Design review of a minibinder against a Pseudomonas ParB N-terminal domain-containing protein

A phenylalanine at the very start of the target chain marks one end of this site, on a ParB N-terminal domain-containing protein from Pseudomonas. From there the surface runs along an acidic helix to a group of loops and helices bearing an asparagine, an arginine and a tyrosine. The structures and binding effects described here all came from computation, and none was measured.

Target sequence: MAFDWASLSPADLRDEASMFRHDNDDGSDCYFDAEAADWQLQVIDPNTVDAFSDVEGAKDWLRDELSSLRASGLENRAAGYEQMIQDGIEDPVIIGASERRLALWDGWHRTAIAMVRGEQLLAIVGTKVAASPAPKTGAEEVPFLSTASGDTARPA

Starting design, a 65-residue minibinder: STLEAMIKRQVKIVKDVIQEPNVDPEAKKQLEEKKDILENTPVTSEEFKEIRKQMHELMKPYYRH

Co-folded model of the target and the binder:
Amino acid sequence: MAFDWASLSPADLRDEASMFRHDNDDGSDCYFDAEAADWQLQVIDPNTVDAFSDVEGAKDWLRDELSSLRASGLENRAAGYEQMIQDGIEDPVIIGASERRLALWDGWHRTAIAMVRGEQLLAIVGTKVAASPAPKTGAEEVPFLSTASGDTARPA
Amino acid sequence: STLEAMIKRQVKIVKDVIQEPNVDPEAKKQLEEKKDILENTPVTSEEFKEIRKQMHELMKPYYRH
């Protein structure tokens, strides 16, 4: 049974994202303390993520990545991404957002796969809080696209 | 509960990693021990976060994030 990401509170989403804060940190203002941000599950267009220039770039990168994984003996990982290409993506990517940029904290493979599939991408998105005391009233979440469940996708 | 679901997901991830043929034997042993804790011992949210962080570091060479 696939994990129900929509059941997570903002605090749970923050905790998930905090594991990946430093994995791909590029020194930009899209990388901040998870505690300093509001976290929300969103459905996004993968082409808006600052990762791959276009679908052909994502395809080439995936092909090279799968070949590299197999050459390194990581067959189960490669098979898992191939399954994801065929069946879809279940696990959200992790994104730090600034005013004009969506940067990946984690999920390069899933972003590329979503681009190749021509599908929207589930994401845990953080936006830095400007020190507002505004109460969190459980802002209405937009219903998320329910994609096929049961994928064994792994954290990248 | 949400915590129980998160633990179940983490256990599944670890099971998949330890099946890789090239996993360092010591990393595999530690991952199995921590997985057994999660499966057999009630843990708090804070204990789970710490165990999960430890598992993440052990799995890093085998999974990119």

In the starting model, the binder's first helix met target Phe3, Trp5 and Leu8, and the loop after it reached target Gly73, Asn76 and Arg77. The third helix lay along target Asp15 to Asp23, and the tail returned to Arg77. Each candidate was built on the current lead, the best design up to that point, and compared with it.

Candidate 1. With R9M and D16E in the first helix, predicted affinity fell sharply. Binder Arg9 had rested against target Phe3 and Trp5 while forming salt bridges to Glu16 and Asp91; binder Asp16 had no consistent partner. The candidate could not be placed reliably on the target. Methionine cannot form salt bridges, which is a likely cause, although the two replacements were not separated.

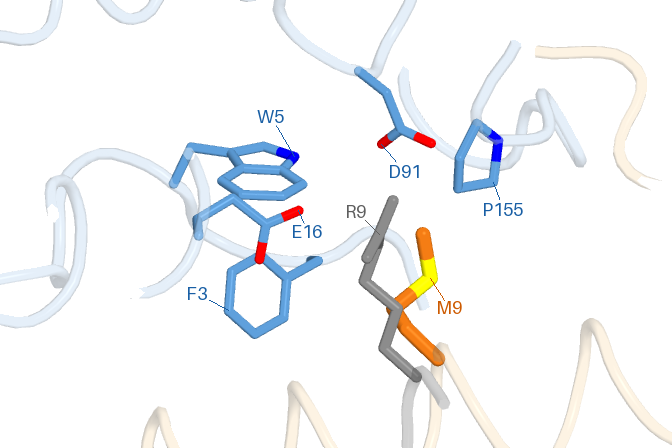
R9M laid onto the earlier pose near target Phe3, Trp5, Glu16 and Asp91, with the old side chain gray, the new one orange and target residues blue. Only one of the repeated predictions is pictured each time, with dashes for its possible hydrogen bonds; the description keeps to bonds found in a majority of the models.

Candidate 2. The pair A5I and R9Y was expected to make a weaker binder. Binder Ala5 had sat against target Phe3, next to Arg9, and the new model was too uncertain to assign contacts. Tyrosine offers a ring to the target's aromatic residues but no positive charge to its acids. Either that loss or the bulk of isoleucine could have been responsible.

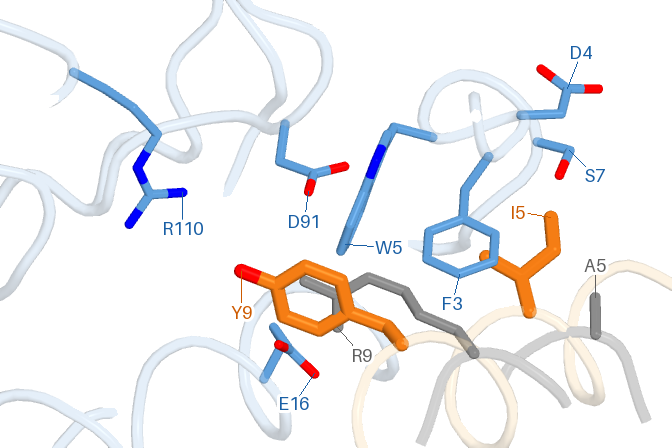
A5I and R9Y near target Phe3, Trp5, Glu16 and Asp91.

Candidate 3. M6R was predicted to be strongly deleterious. Binder Met6 had nestled against target Phe3 and Leu8, and with arginine there the complex had no dependable arrangement. The target is acidic nearby, but these immediate neighbors are nonpolar and probably suit a charged group poorly.

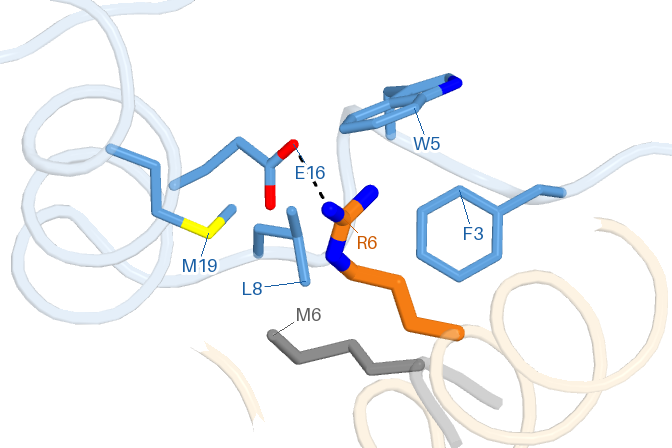
M6R with target Phe3, Trp5, Leu8, Glu16 and Met19.

Candidate 4. The calculation disfavored A5F. A phenyl ring might have extended the small contact between binder Ala5 and target Phe3, but no trustworthy binding mode emerged. The position may lie too close to the target to accommodate a large side chain.

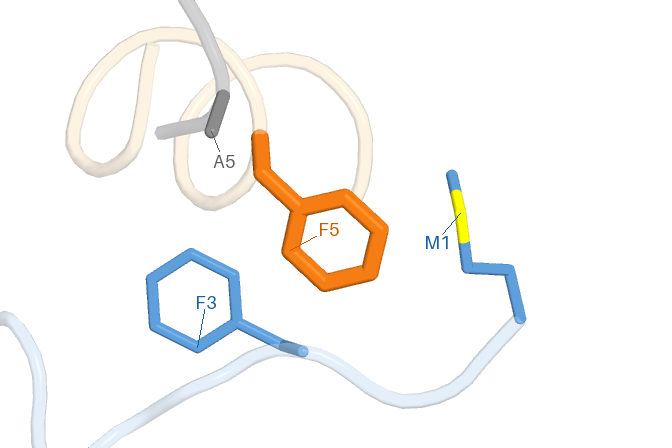
A5F beside target Met1 and Phe3.

Candidate 5. Together, M6K and Y62R were predicted to weaken binding greatly. Binder Met6 had contacted target Phe3 and Leu8, and the backbone of binder Tyr62, in the third helix, had hydrogen-bonded to target Arg77. The candidate's placement was unresolved. Lysine repeated the introduction of charge at a nonpolar contact, while the new arginine may have been repelled by Arg77; their shares could not be distinguished.

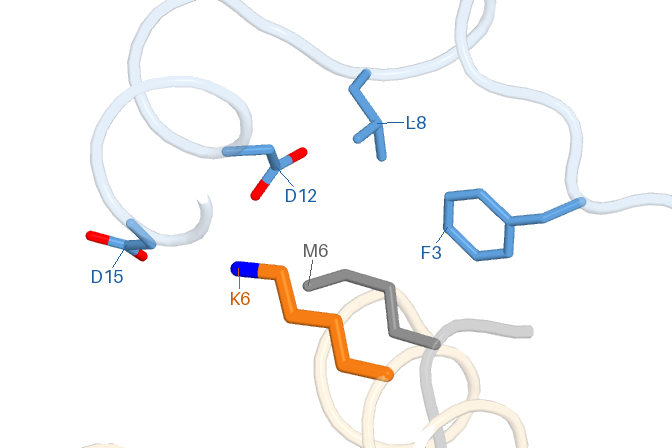
M6K near target Phe3, Leu8, Asp12 and Asp15.

Candidate 6. E20F with R64M was predicted to be neutral. Binder Glu20, in the loop after the first helix, had lain against target Asn76 and hydrogen-bonded to the Arg77 backbone; phenylalanine kept only the Asn76 contact. In the tail, Met64 left target Arg77 for His109 and made a backbone hydrogen bond to Tyr81. The binder shifted, and its His56 lost a hydrogen bond to target Asp23. Gains and losses may have canceled, and the starting design remained the current lead.

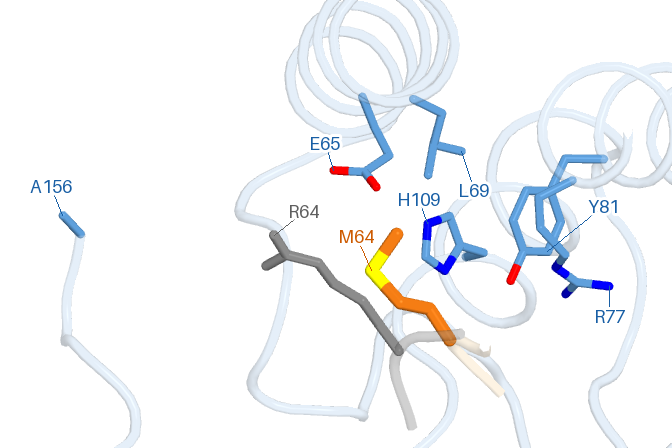
R64M among target Leu69, Arg77, Tyr81 and His109.

Candidate 7. Predicted affinity dropped steeply with E20D and Y63F. Binder Glu20 had engaged target Asn76 and Arg77, whereas Tyr63 in the tail only grazed Arg77. The model gave no reliable contacts afterward. Aspartate keeps the charge but is one carbon shorter, so it may have fallen short of the target, though loss of the tyrosine hydroxyl could also have mattered.

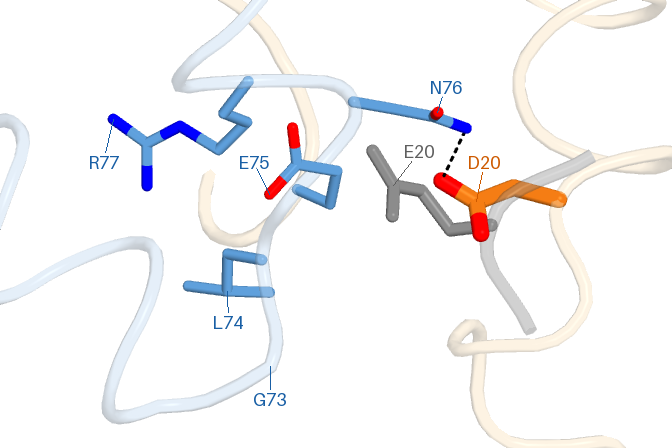
E20D beside target Leu74, Asn76 and Arg77.

Candidate 8. The combination of Q19K and R64L was expected to give a stronger binder. At the end of the first helix, Lys19 only brushed target Asn76, as glutamine had. Binder Arg64 had pressed against target Arg77, while leucine lightly touched Arg77 and Tyr81, and binder His65 gained a hydrogen bond to target Asp106. Removing a positive charge beside Arg77 may have let the tail settle, but neither replacement was tested alone. Both were carried forward in the new current lead.

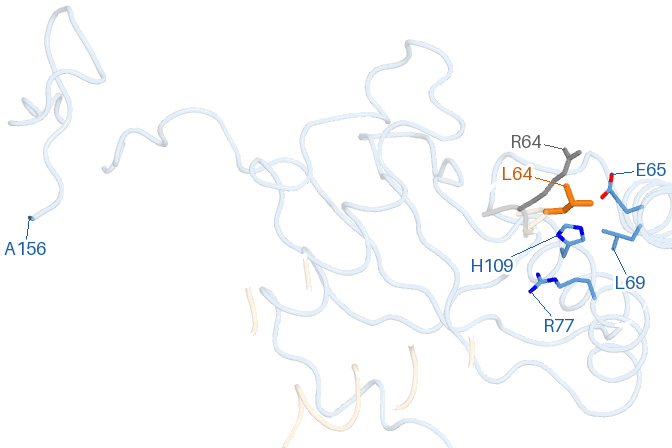
R64L with target Glu65, Leu69, Arg77 and His109.

Candidate 9. A5V and H65F were together disfavored by the calculation. Binder Val5 kept alanine's contact with target Phe3. The terminal His65 had lain against target Phe20 and Asp106 and hydrogen-bonded to the latter, whereas phenylalanine merely skimmed these residues, Tyr81, His109 and Arg110. Its ring cannot donate that hydrogen bond, a plausible explanation, although valine may have contributed.

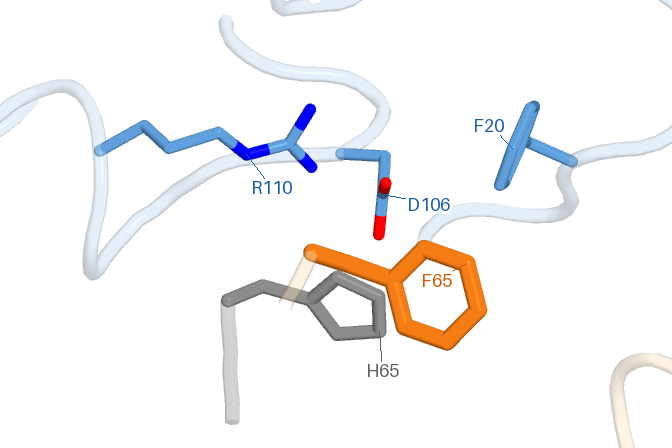
H65F near target Phe20, Asp106 and Arg110, with the old binder laid onto the new pose.

Candidate 10. R9H was predicted to weaken binding. Histidine still met target Phe3, but it lost arginine's contact with Trp5 and the salt bridges to Glu16 and Asp91. Being shorter and mostly uncharged, it was presumably unable to serve the aromatic and acidic residues at once.

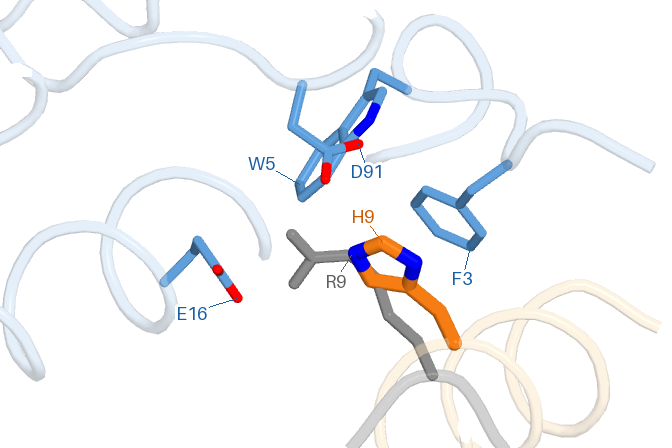
R9H with target Phe3, Trp5, Glu16 and Asp91.

Candidate 11. A much weaker binder was expected from E20D with K60E. In the current lead, Glu20 touched target Leu74 and Asn76 and hydrogen-bonded to the backbones of Asn76 and Arg77, while binder Lys60 in the third helix paired with target Asp23. The candidate found no convincing position. It both shortened residue 20 and set an acid opposite Asp23, and either change could have sufficed.

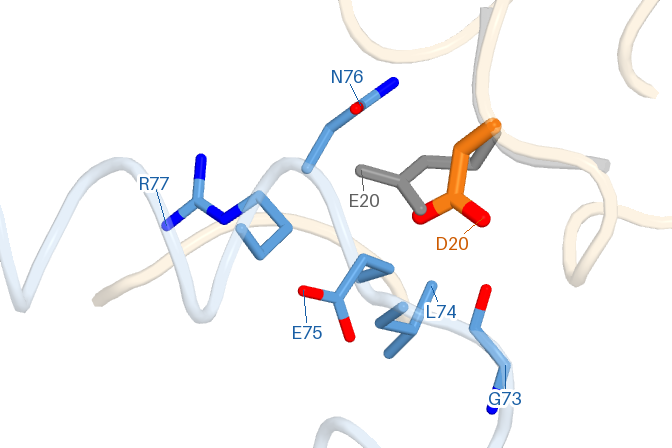
E20D laid onto the earlier pose beside target Leu74, Asn76 and Arg77.

Candidate 12. Predicted affinity fell with P21A. Binder Pro21 had only glanced off target Gly73, and alanine made no lasting contact. The larger changes were elsewhere: binder Glu20 no longer lay against target Leu74 and Asn76, and binder Ala5 left target Phe3. Proline restricts the backbone, so it probably helped by shaping the loop that presents Glu20.

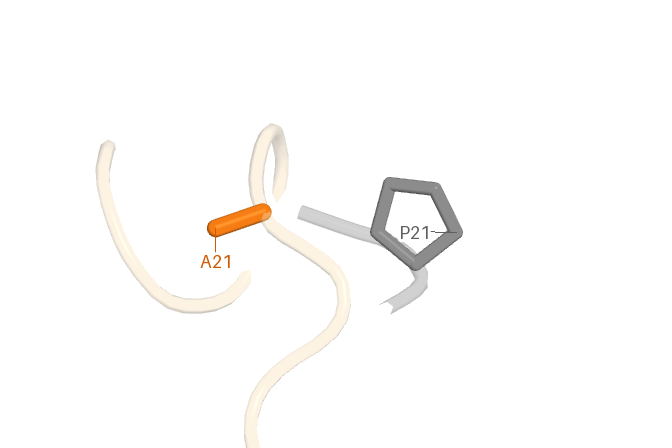
P21A, with the old binder laid onto the new pose and no target residue near enough to draw.

Candidate 13. R52L was strongly disfavored by the calculation. From the third helix, binder Arg52 had formed a salt bridge with target Glu16 and rested on Met19. With leucine, the binder's position became uncertain. Leucine could in principle suit Met19, so the missing charge and reach toward Glu16 were the likelier cause.

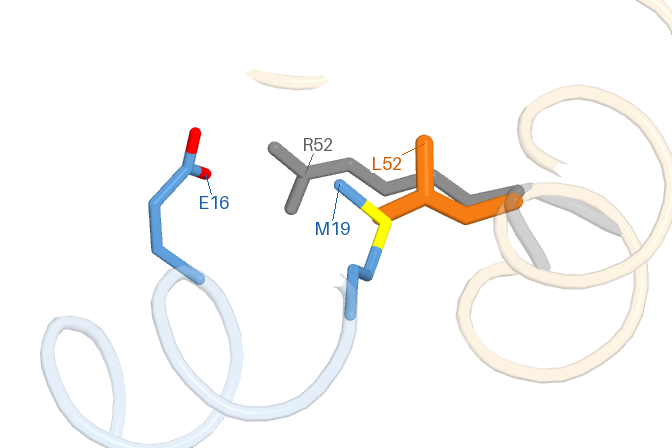
R52L laid onto the earlier pose next to target Glu16 and Met19.

Candidate 14. On its own, E20S was predicted to be highly deleterious. Glutamate had spanned the gap to target Leu74, Asn76 and Arg77, and serine yielded no credible complex. Both aspartate candidates had also fared badly, while the phenylalanine candidate held level. Allowing for their accompanying replacements, this suggested that reach mattered more than negative charge at binder position 20.

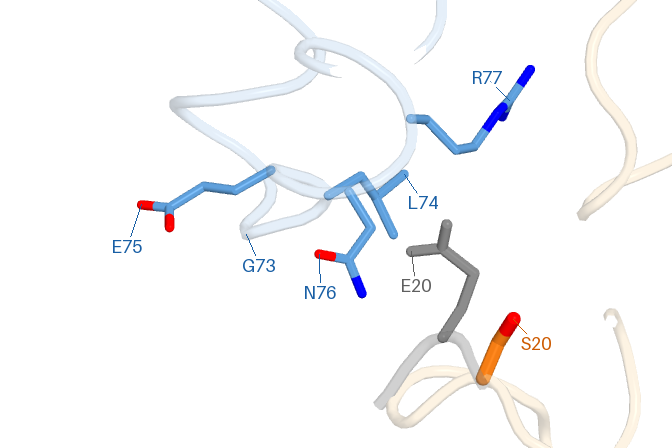
E20S near target Leu74, Asn76 and Arg77.

Candidate 15. A5N brought a large fall in predicted affinity. It put a polar amide where binder alanine had touched target Phe3, and the resulting contacts could not be determined. Asparagine is a poor partner for a nonpolar ring and a weaker helix former than alanine. Every larger residue tried here had appeared in a disfavored candidate, consistent with limited room.

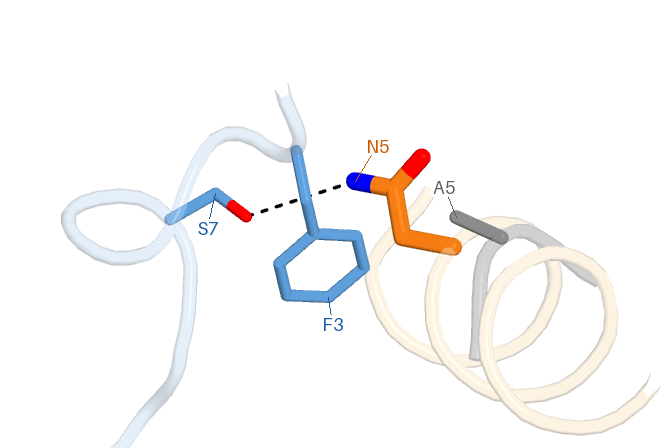
A5N beside target Phe3 and Ser7.

Candidate 16. K49L was predicted to strengthen binding greatly. Binder Lys49, in the third helix, had made a salt bridge with target Asp15 but also lay near the like charge of target Arg14. Leucine stayed against Asp15 with neither charge interaction. Binder Lys53 gained contacts with target Ser18 and Met19, and binder Glu20 gained a hydrogen bond to Asn76 while losing Leu74 and its bond to the Arg77 backbone. Binder Ala5 left target Phe3. Relief of repulsion and closer seating of the helix probably outweighed the lost salt bridge. This candidate became the current lead.

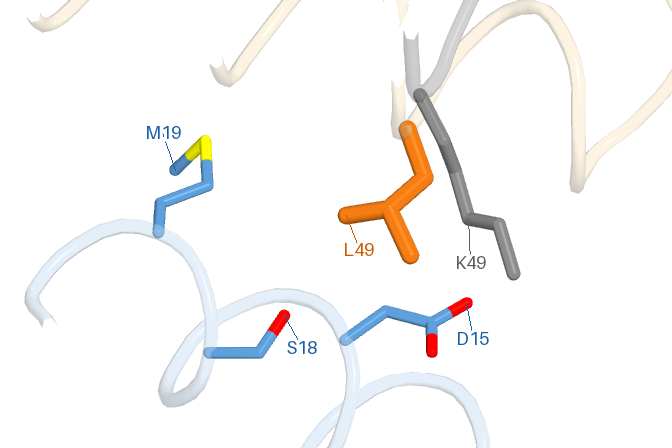
K49L with target Asp15, Ser18 and Met19.

Candidate 17. L49K with R52H was expected to make a far weaker binder. The restored Lys49 again paired with target Asp15 and approached Arg14, while His52 kept the Met19 contact but lost the salt bridge to Glu16. Binder Lys53 withdrew from target Ser18 and Met19, although binder Leu64 gained target Met84. Both replacements probably cost something, given the earlier single replacements at these positions.

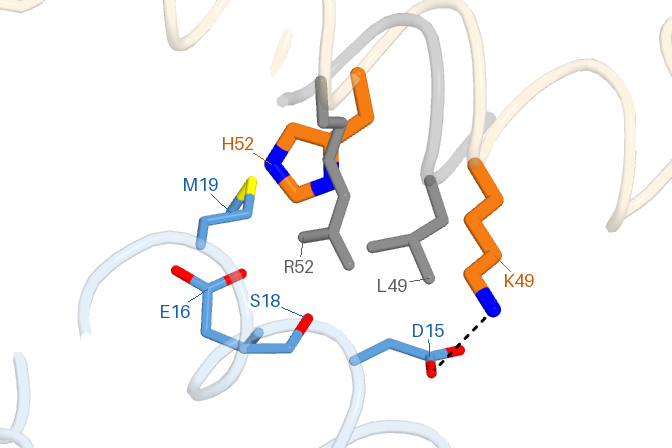
L49K and R52H along target Asp15, Glu16, Ser18 and Met19.

Candidate 18. R9H, now on the Leu49 background, was predicted to weaken binding severely. This time histidine retained both target Phe3 and Trp5, yet the salt bridges to Glu16 and Asp91 were again absent. Aromatic contact thus seemed insufficient without arginine's charge.

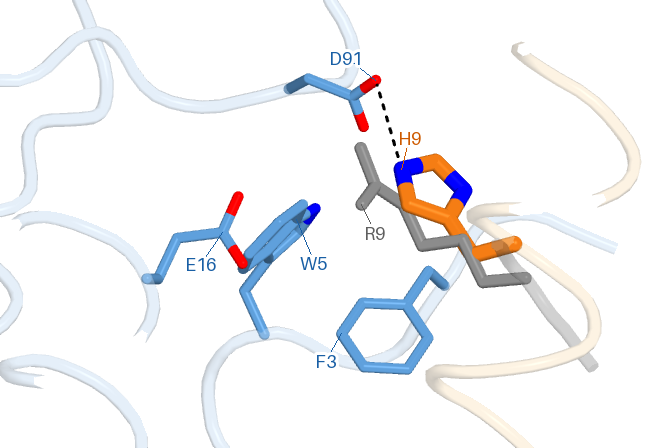
R9H amid target Phe3, Trp5, Glu16 and Asp91.

Candidate 19. The calculation heavily disfavored D16N with E26D. These binder positions, in the first and second helices, had no persistent target contact before or after. Binder His56 gained a hydrogen bond to the backbone of target Met19, while binder Lys53 lost Met19 and binder Tyr62 lost target Leu74. The contacts did not explain so large an effect, though both new residues form helices less readily than glutamate does.

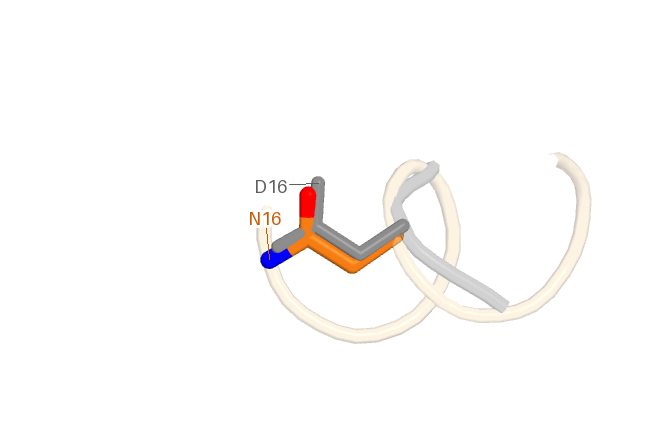
D16N, with no target residue near enough to draw.

The best design overall was candidate 16, carrying Q19K, K49L and R64L. It was expected to be a much stronger binder than the starting design, and its interface was modeled with confidence.

Final design: STLEAMIKRQVKIVKDVIKEPNVDPEAKKQLEEKKDILENTPVTSEEFLEIRKQMHELMKPYYLH

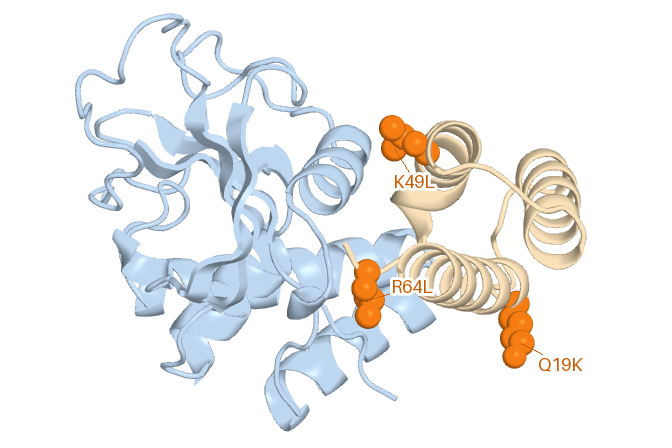
The final complex, with the target pale blue, the binder pale orange and the side chains changed by Q19K, K49L and R64L as orange spheres.

On the binder's first helix, the predictions favored nonpolar Met6 against target Phe3 and Leu8, and Arg9 to cover Phe3 and Trp5 while pairing with Glu16 and Asp91. Position 5 did best as alanine, even though its direct contact had disappeared by the end. In the following loop, they favored a side chain long enough to reach target Asn76, such as Glu20, with Pro21 beside it.

Along the target's acidic helix, the preference for charge depended on the neighbors. The predictions favored binder Arg52 opposite Glu16, but uncharged Leu49 opposite Asp15, where target Arg14 lies close. Binder Lys53 and His56 covered target Ser18, Met19 and Phe20, and binder Lys60 paired with Asp23. In the tail, the favored design had Leu64 against target Arg77, Gly80 and Tyr81, and His65 hydrogen-bonded to Asp106, although support for positions 60, 64 and 65 came only from combined replacements.

The calculations argued against charge at binder position 6, larger residues at 5, short ones at 20, lysine at 49, and loss of Pro21 or the arginine at 9 or 52. They also gave reason to treat conservative replacements away from the interface with caution.